# A helical minibinder against a DUF4399 domain-containing protein

The binder covered a patch of β-strands, their neighbouring loops and part of a helix on its target, a DUF4399 domain-containing protein from Nitrospinota. Much of this surface consisted of small or nonpolar side chains, with a few charged groups alongside.

Target sequence: MSKLFFKLHVTLLSLLVLTAGTALAGTRAIAISEPSNGATVQNPVKVCLVTHNVTVEPAKKGVNDGKGHHHILVDADLPKDLSQPIGKDAQHIHMGDGSTCKEIRLEPGMHVIRGLFAQGNHVPYNPPITATVIVNVQ

Starting binder sequence: DRAREVDEAYIEYLRRALQEEKRAAAASGSGRLSSAQRSGIYLRHAEEFLAQFEPSETERYIRYITFALRQLAAQ

All structures and changes in binding were predicted by computation, and none was checked by experiment.

The starting design had three helices. Helix 1 lay along target Val112, Thr132 and Ile134, helix 2 reached target Asn37 and Leu13, and helix 3 covered target Leu24 and the strands around Ala31, Val50 and Thr130. Each mutant was made from and compared with the current lead, the best design up to that point.

## Helix 3 and the margins of the interface

A51W and Y64W together made the modelled interaction much weaker. Binder Tyr64 had rested on target Thr130 and hydrogen-bonded to the backbone of Pro128, while binder Ala51 had no lasting contact. The mutant could not be placed reliably on the target. Either bulky tryptophan might have been responsible.

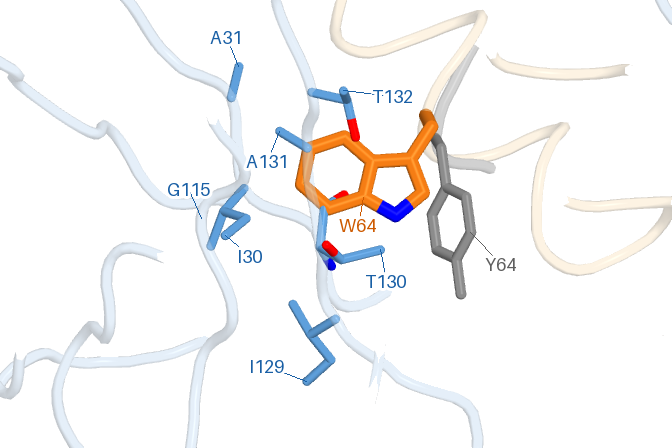
Y64W laid onto the earlier pose near target Thr130, Ala131 and Thr132, with the old side chain gray, the new one orange and target residues blue. Throughout, dashed lines are the polar contacts of just the one model drawn; the text counts only contacts that most of the models share.

With F53T, predicted affinity fell sharply. Binder Phe53, in the loop before helix 3, had made no regular contact with the target, yet the threonine version had no dependable binding mode. The contacts did not explain this, though the ring may have supported the binder's own fold.

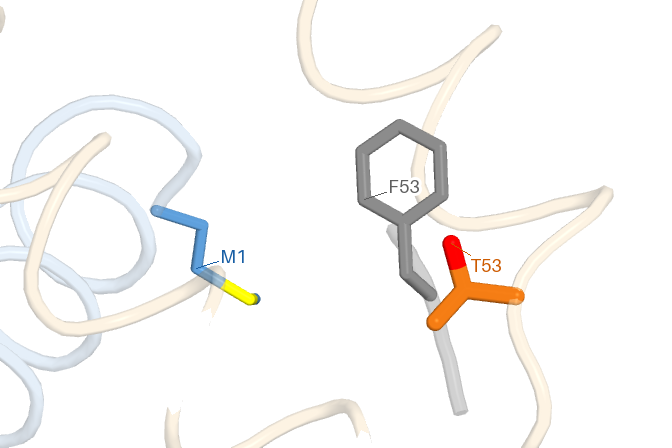
F53T, shown with target Met1.

The pair D1N and E21S greatly reduced predicted binding. Binder Asp1 had only grazed target Lys80, and binder Glu21 in helix 1 had no steady partner. Each edit removed a negative charge, but such sparse contacts gave little clue as to why the complex became uncertain.

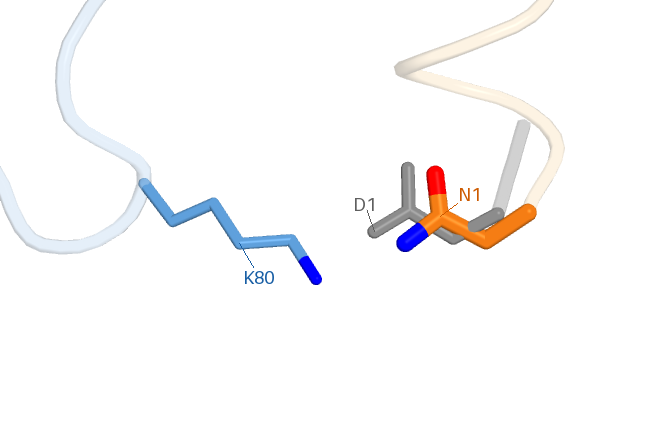
D1N superimposed on the earlier pose beside target Lys80.

## The nonpolar contacts of helices 3 and 1

After F67K, the modelled interaction was far weaker. Binder Phe67 in helix 3 had nestled among target Leu24, Ala29, Ile30, Ala31, Val50, Thr51 and His52. Lysine yielded no trustworthy complex, probably because it lacked the ring's broad surface and brought a charge into a largely nonpolar site.

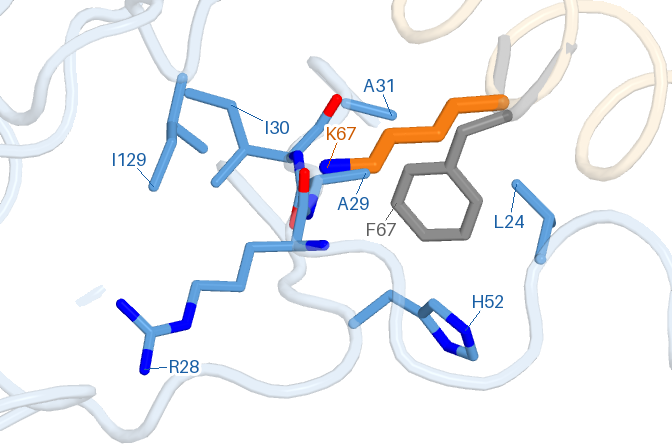
F67K overlaid on the earlier pose among target Leu24, Ala29, Ile30, Ala31 and His52.

F67I caused a steep fall in predicted affinity. Isoleucine kept the position hydrophobic, but the binder's placement was again unresolved. Taken with the lysine result, this suggested that the site needed the reach and flat shape of phenylalanine, which a shorter, branched side chain could not supply.

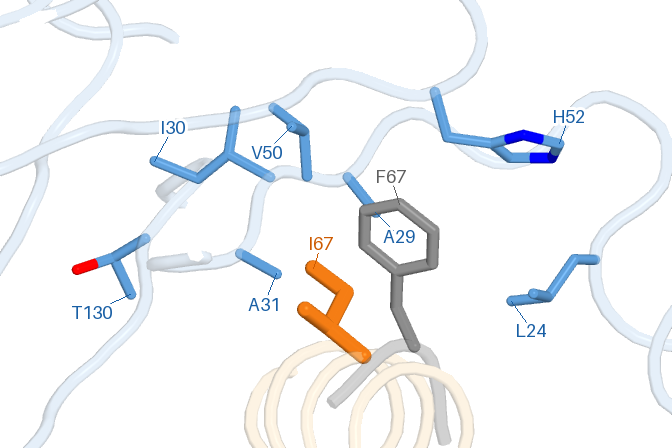
F67I on the earlier pose, with target Leu24, Ala31, Val50 and His52.

Predicted binding was heavily reduced by I11F. In helix 1, binder Ile11 had fitted against target Val112 and Thr132, whereas phenylalanine gave no convincing arrangement. The ring may have been too large for the space between the helix and the strands.

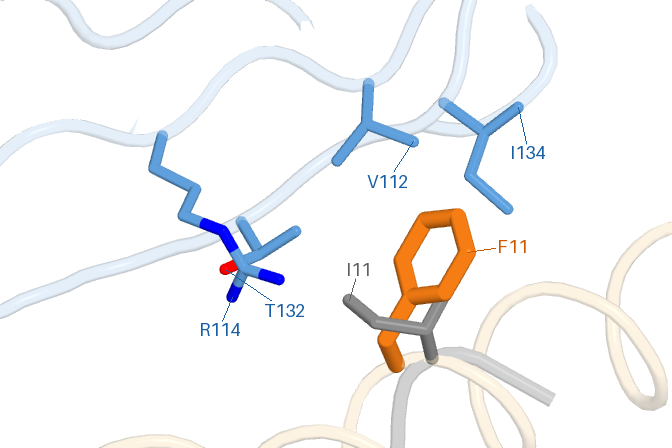
I11F facing target Val112, Arg114, Thr132 and Ile134.

Combining L14H with T58N weakened the modelled interaction severely. Binder Leu14 had touched target Asn37, Thr132 and Ile134, with a backbone hydrogen bond to Asn37, while binder Thr58 in helix 3 had no persistent contact. No reliable complex remained. A polar histidine against target Ile134 was a plausible cause, although the edits were not tested separately.

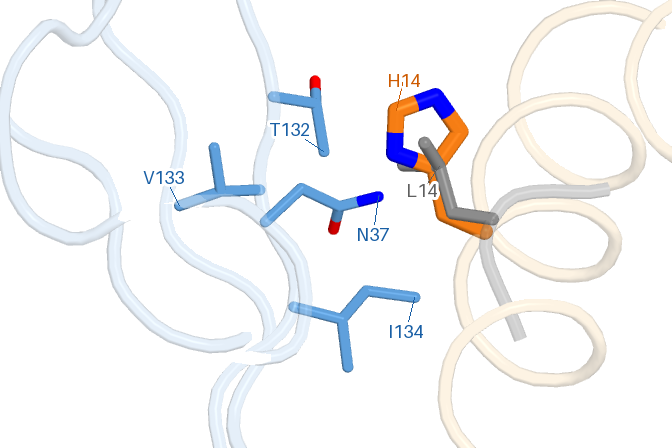
L14H next to target Asn37, Thr132 and Ile134.

## Helix 2 and the target's N-terminal region

On introducing E47H, predicted affinity dropped a long way. Binder Glu47 in helix 2 had leaned on target Leu13, and the histidine mutant had no well-defined position on the target. One modest contact hardly accounted for this, so the acidic group may have mattered in some other way.

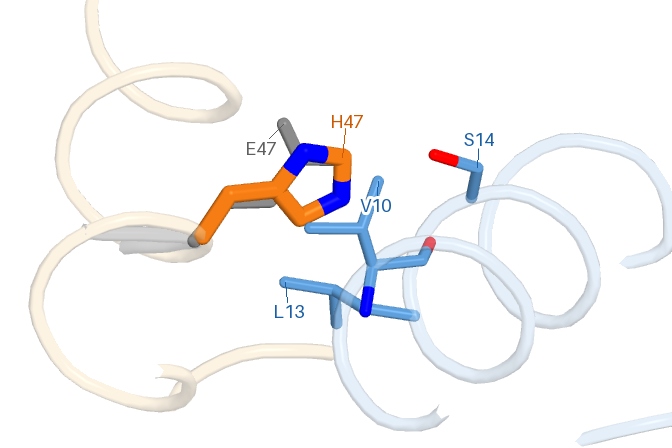
E47H laid over the earlier pose near target Val10, Leu13 and Ser14.

Y42Q reduced predicted binding. Binder Tyr42 in helix 2 had both lain against target Asn37 and hydrogen-bonded to it, while glutamine held no steady contact. Glutamine can form hydrogen bonds too, so the tyrosine's reach and rigid ring were probably what was missing.

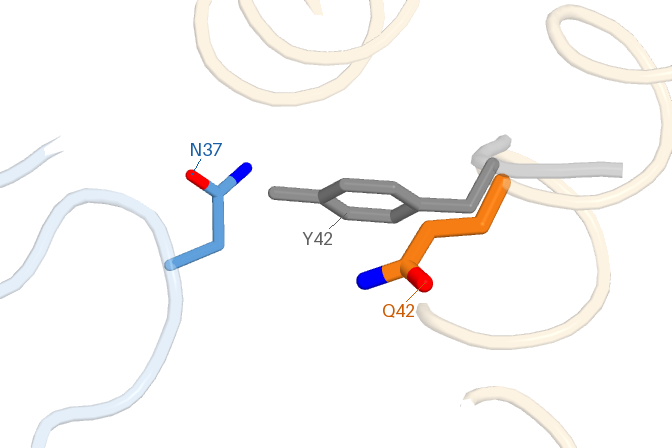
Y42Q beside target Asn37.

The modelled interaction became much weaker with T66R. Binder Thr66 in helix 3 had sat against target Leu24, and the arginine mutant could not be positioned with confidence. A long, charged side chain was presumably a poor match for this nonpolar face of the target helix.

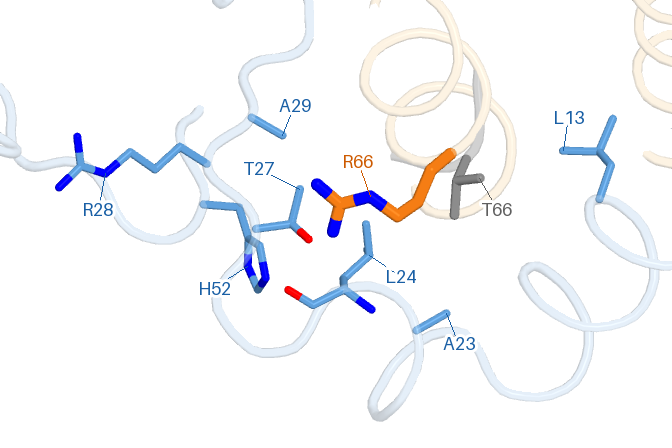
T66R placed on the earlier pose near target Ala23, Leu24 and Thr27.

With R63P, predicted affinity rose sharply, and this mutant became the current lead. Binder Arg63 had touched target Thr27 and hydrogen-bonded to the backbones of Arg28 and Pro128. Proline kept only the Thr27 contact, and binder Leu43 also parted from target Leu13. These losses did not explain the gain. Proline usually disturbs a helix, but here it may have adjusted helix 3 favorably or spared the cost of confining an arginine.

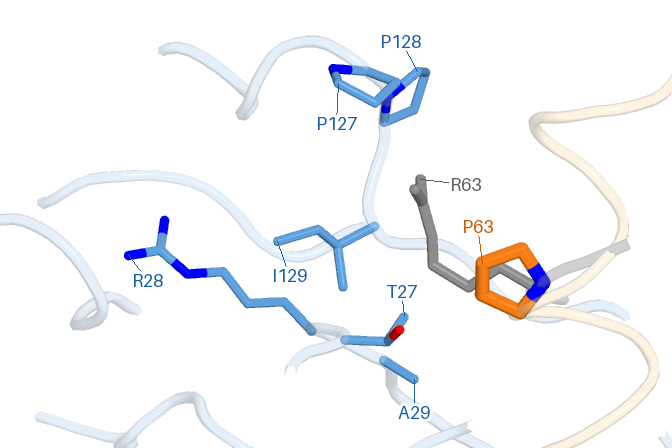
R63P near target Thr27, Arg28 and Pro128.

I62A, made on the Pro63 background, greatly reduced predicted binding. Binder Ile62 in helix 3 had met target Leu13, and alanine lost that contact. The binder shifted, and its Gln71 left target Ala31, suggesting that the larger hydrophobic side chain had helped to seat the helix.

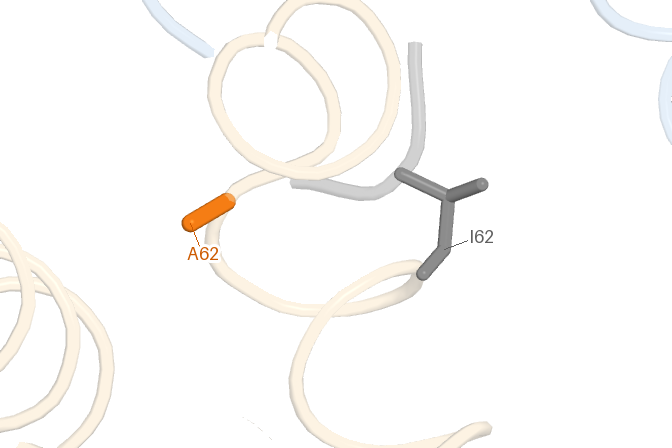
I62A with the old binder laid onto the new pose and no target residue close enough to draw.

When D7N was paired with E47Q, the modelled interaction weakened drastically. Binder Asp7 in helix 1 had formed a salt bridge with target Arg114, despite lying near the like-charged Asp77. In the current lead, binder Glu47 touched target Val10 and hydrogen-bonded to Ser14. Turning both acids into amides left no credible complex, and the loss of either charge could have been the reason.

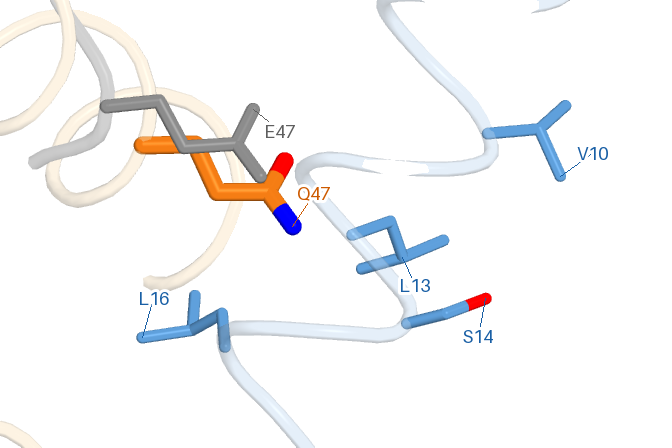
E47Q alongside target Val10, Leu13 and Ser14.

S39V improved predicted binding and was carried forward with R63P. Neither serine nor valine at this helix 2 position contacted the target consistently, and binder Gln71 lost its contact with target Ala31. The interface offered no explanation, although better packing within the binder was possible.

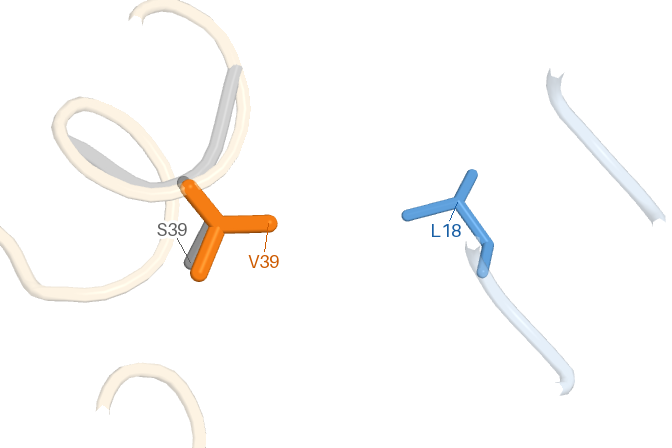
S39V, shown with the target's Leu18.

## The Thr130 strand and the Asn37 loop

Predicted affinity rose with L18G and Y64E, and both joined the current lead. Binder Glu64 gave up the tyrosine's contacts with target Pro128, but lay against Thr130 and Ala131 and hydrogen-bonded to Thr130, Thr132 and the Thr132 backbone. A carboxylate is well suited to accepting such bonds from threonine hydroxyls and backbone amides.

In helix 1, binder Leu18 had covered target Gly38, whereas glycine just brushed Asn37. Binder Lys22 gained hydrogen bonds to target Thr40 and the Gly38 backbone. Meanwhile, binder Ile11 left target Thr132, and binder Arg60 came near the like charge of target Arg114. Neither edit could be credited alone.

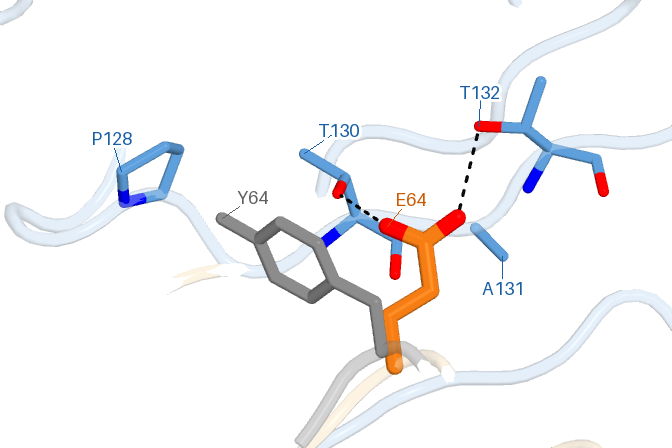
Y64E against target Pro128, Thr130, Ala131 and Thr132.

G18Q with E64S left predicted binding essentially unchanged, and neither was kept. Binder Gln18 rested on target Gly38, while binder Ser64 replaced the glutamate's network with a hydrogen bond to the backbone of target Thr130. The binder moved, its Lys22 lost its hydrogen bonds, and its Arg60 drew away from target Arg114. Gains and losses may have cancelled.

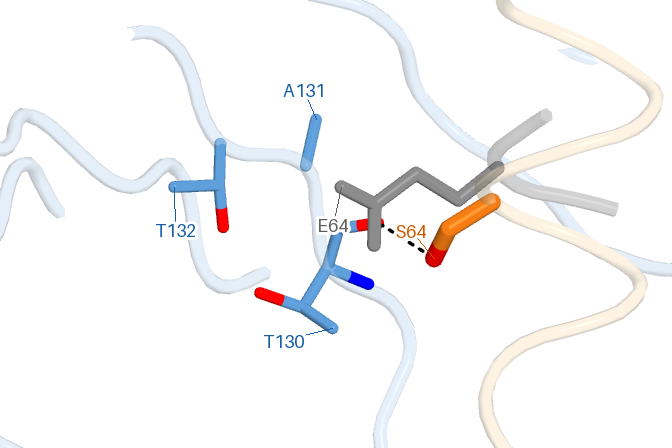
E64S beside target Thr130, Ala131 and Thr132.

## The rim of the interface

The modelled interaction was about as strong with L43F, so the current lead stood. Binder Leu43 in helix 2 had no stable contact in that lead, while phenylalanine reached target Leu16. The added hydrophobic contact brought no evident benefit.

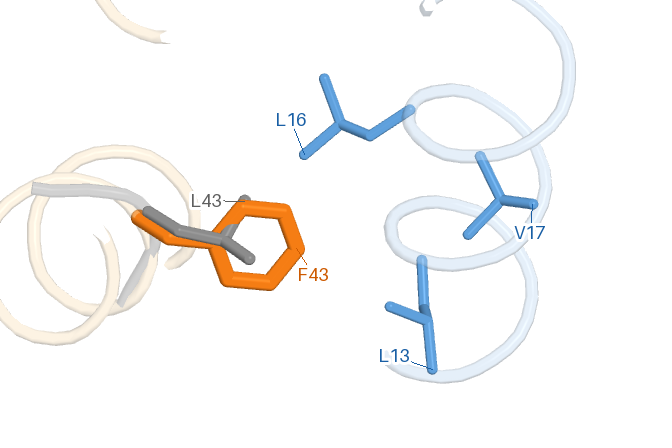
L43F near target Leu13, Leu16 and Val17.

After R4G and E47D, predicted affinity held level, and the edits were not retained. Glycine removed the salt bridge between binder Arg4 in helix 1 and target Asp77, which therefore seemed dispensable. At binder position 47, neither acid now contacted the target steadily. Aspartate preserved the charge that histidine and glutamine had removed, which may be why it was tolerated.

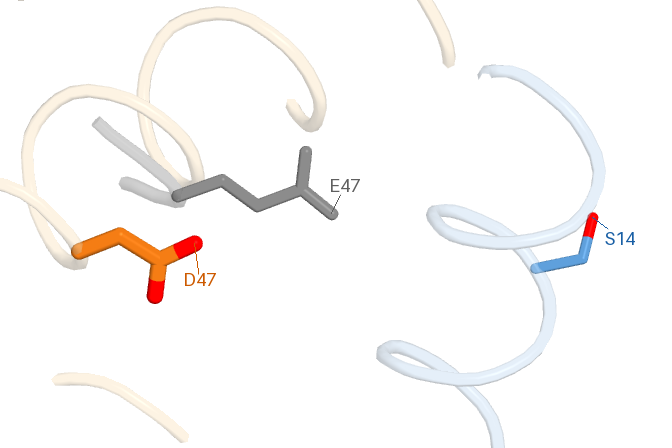
E47D, shown with target Ser14.

K22R and R60F together made no appreciable difference to predicted binding and were not adopted. Binder Arg22 kept the hydrogen bond to the backbone of target Gly38 but lost the one to Thr40. In helix 3, binder Phe60 kept the contact with target Pro128 and added Leu78, while losing both the hydrogen bond to Thr130 and the repulsion from Arg114. Binder Asp7 also no longer lay close to target Asp77. The trade appeared to be even.

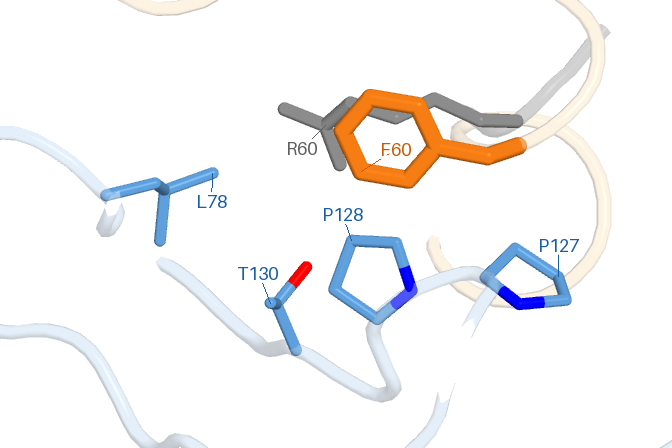
R60F among target Leu78, Pro127, Pro128 and Thr130.

## The interface as a whole

The best design carried L18G, S39V, R63P and Y64E. Its complex was modelled with confidence, and its predicted binding was greatly improved over the start.

Final binder sequence: DRAREVDEAYIEYLRRAGQEEKRAAAASGSGRLSSAQRVGIYLRHAEEFLAQFEPSETERYIPEITFALRQLAAQ

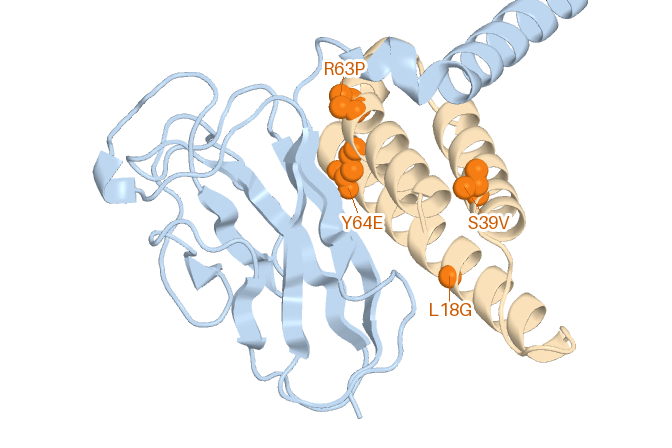
The whole final complex, with the target pale blue, the binder pale orange and side chains that differ from the start as orange spheres.

The predictions favored closely fitted nonpolar contacts: binder Phe67 between target Leu24 and the strands around Ala31 and Val50, binder Ile11 on target Val112, and binder Leu14 on target Thr132 and Ile134. In helix 3, they preferred isoleucine at 62, a compact threonine at 66 and proline over arginine at 63, the edit with the largest predicted gain.

Around these, the favored design placed binder Tyr42 at target Asn37, binder Asp7 opposite target Arg114, and a hydrogen-bonding side chain at 64 along the target's Thr130 strand, although positions 7 and 64 were only tested in paired edits. The predictions also favored binder Val39, Phe53 and an acid at 47, for reasons the contacts left unclear. Binder positions 4, 18, 22, 43 and 60 tolerated the changes tried.

The substitutions to avoid, by these predictions, were lysine or isoleucine at binder position 67, a bulky ring at 11, arginine at 66, histidine at 47, and smaller side chains at 42, 53 or 62. Histidine at 14 and tryptophan at 64 were also suspect, though neither was tested alone.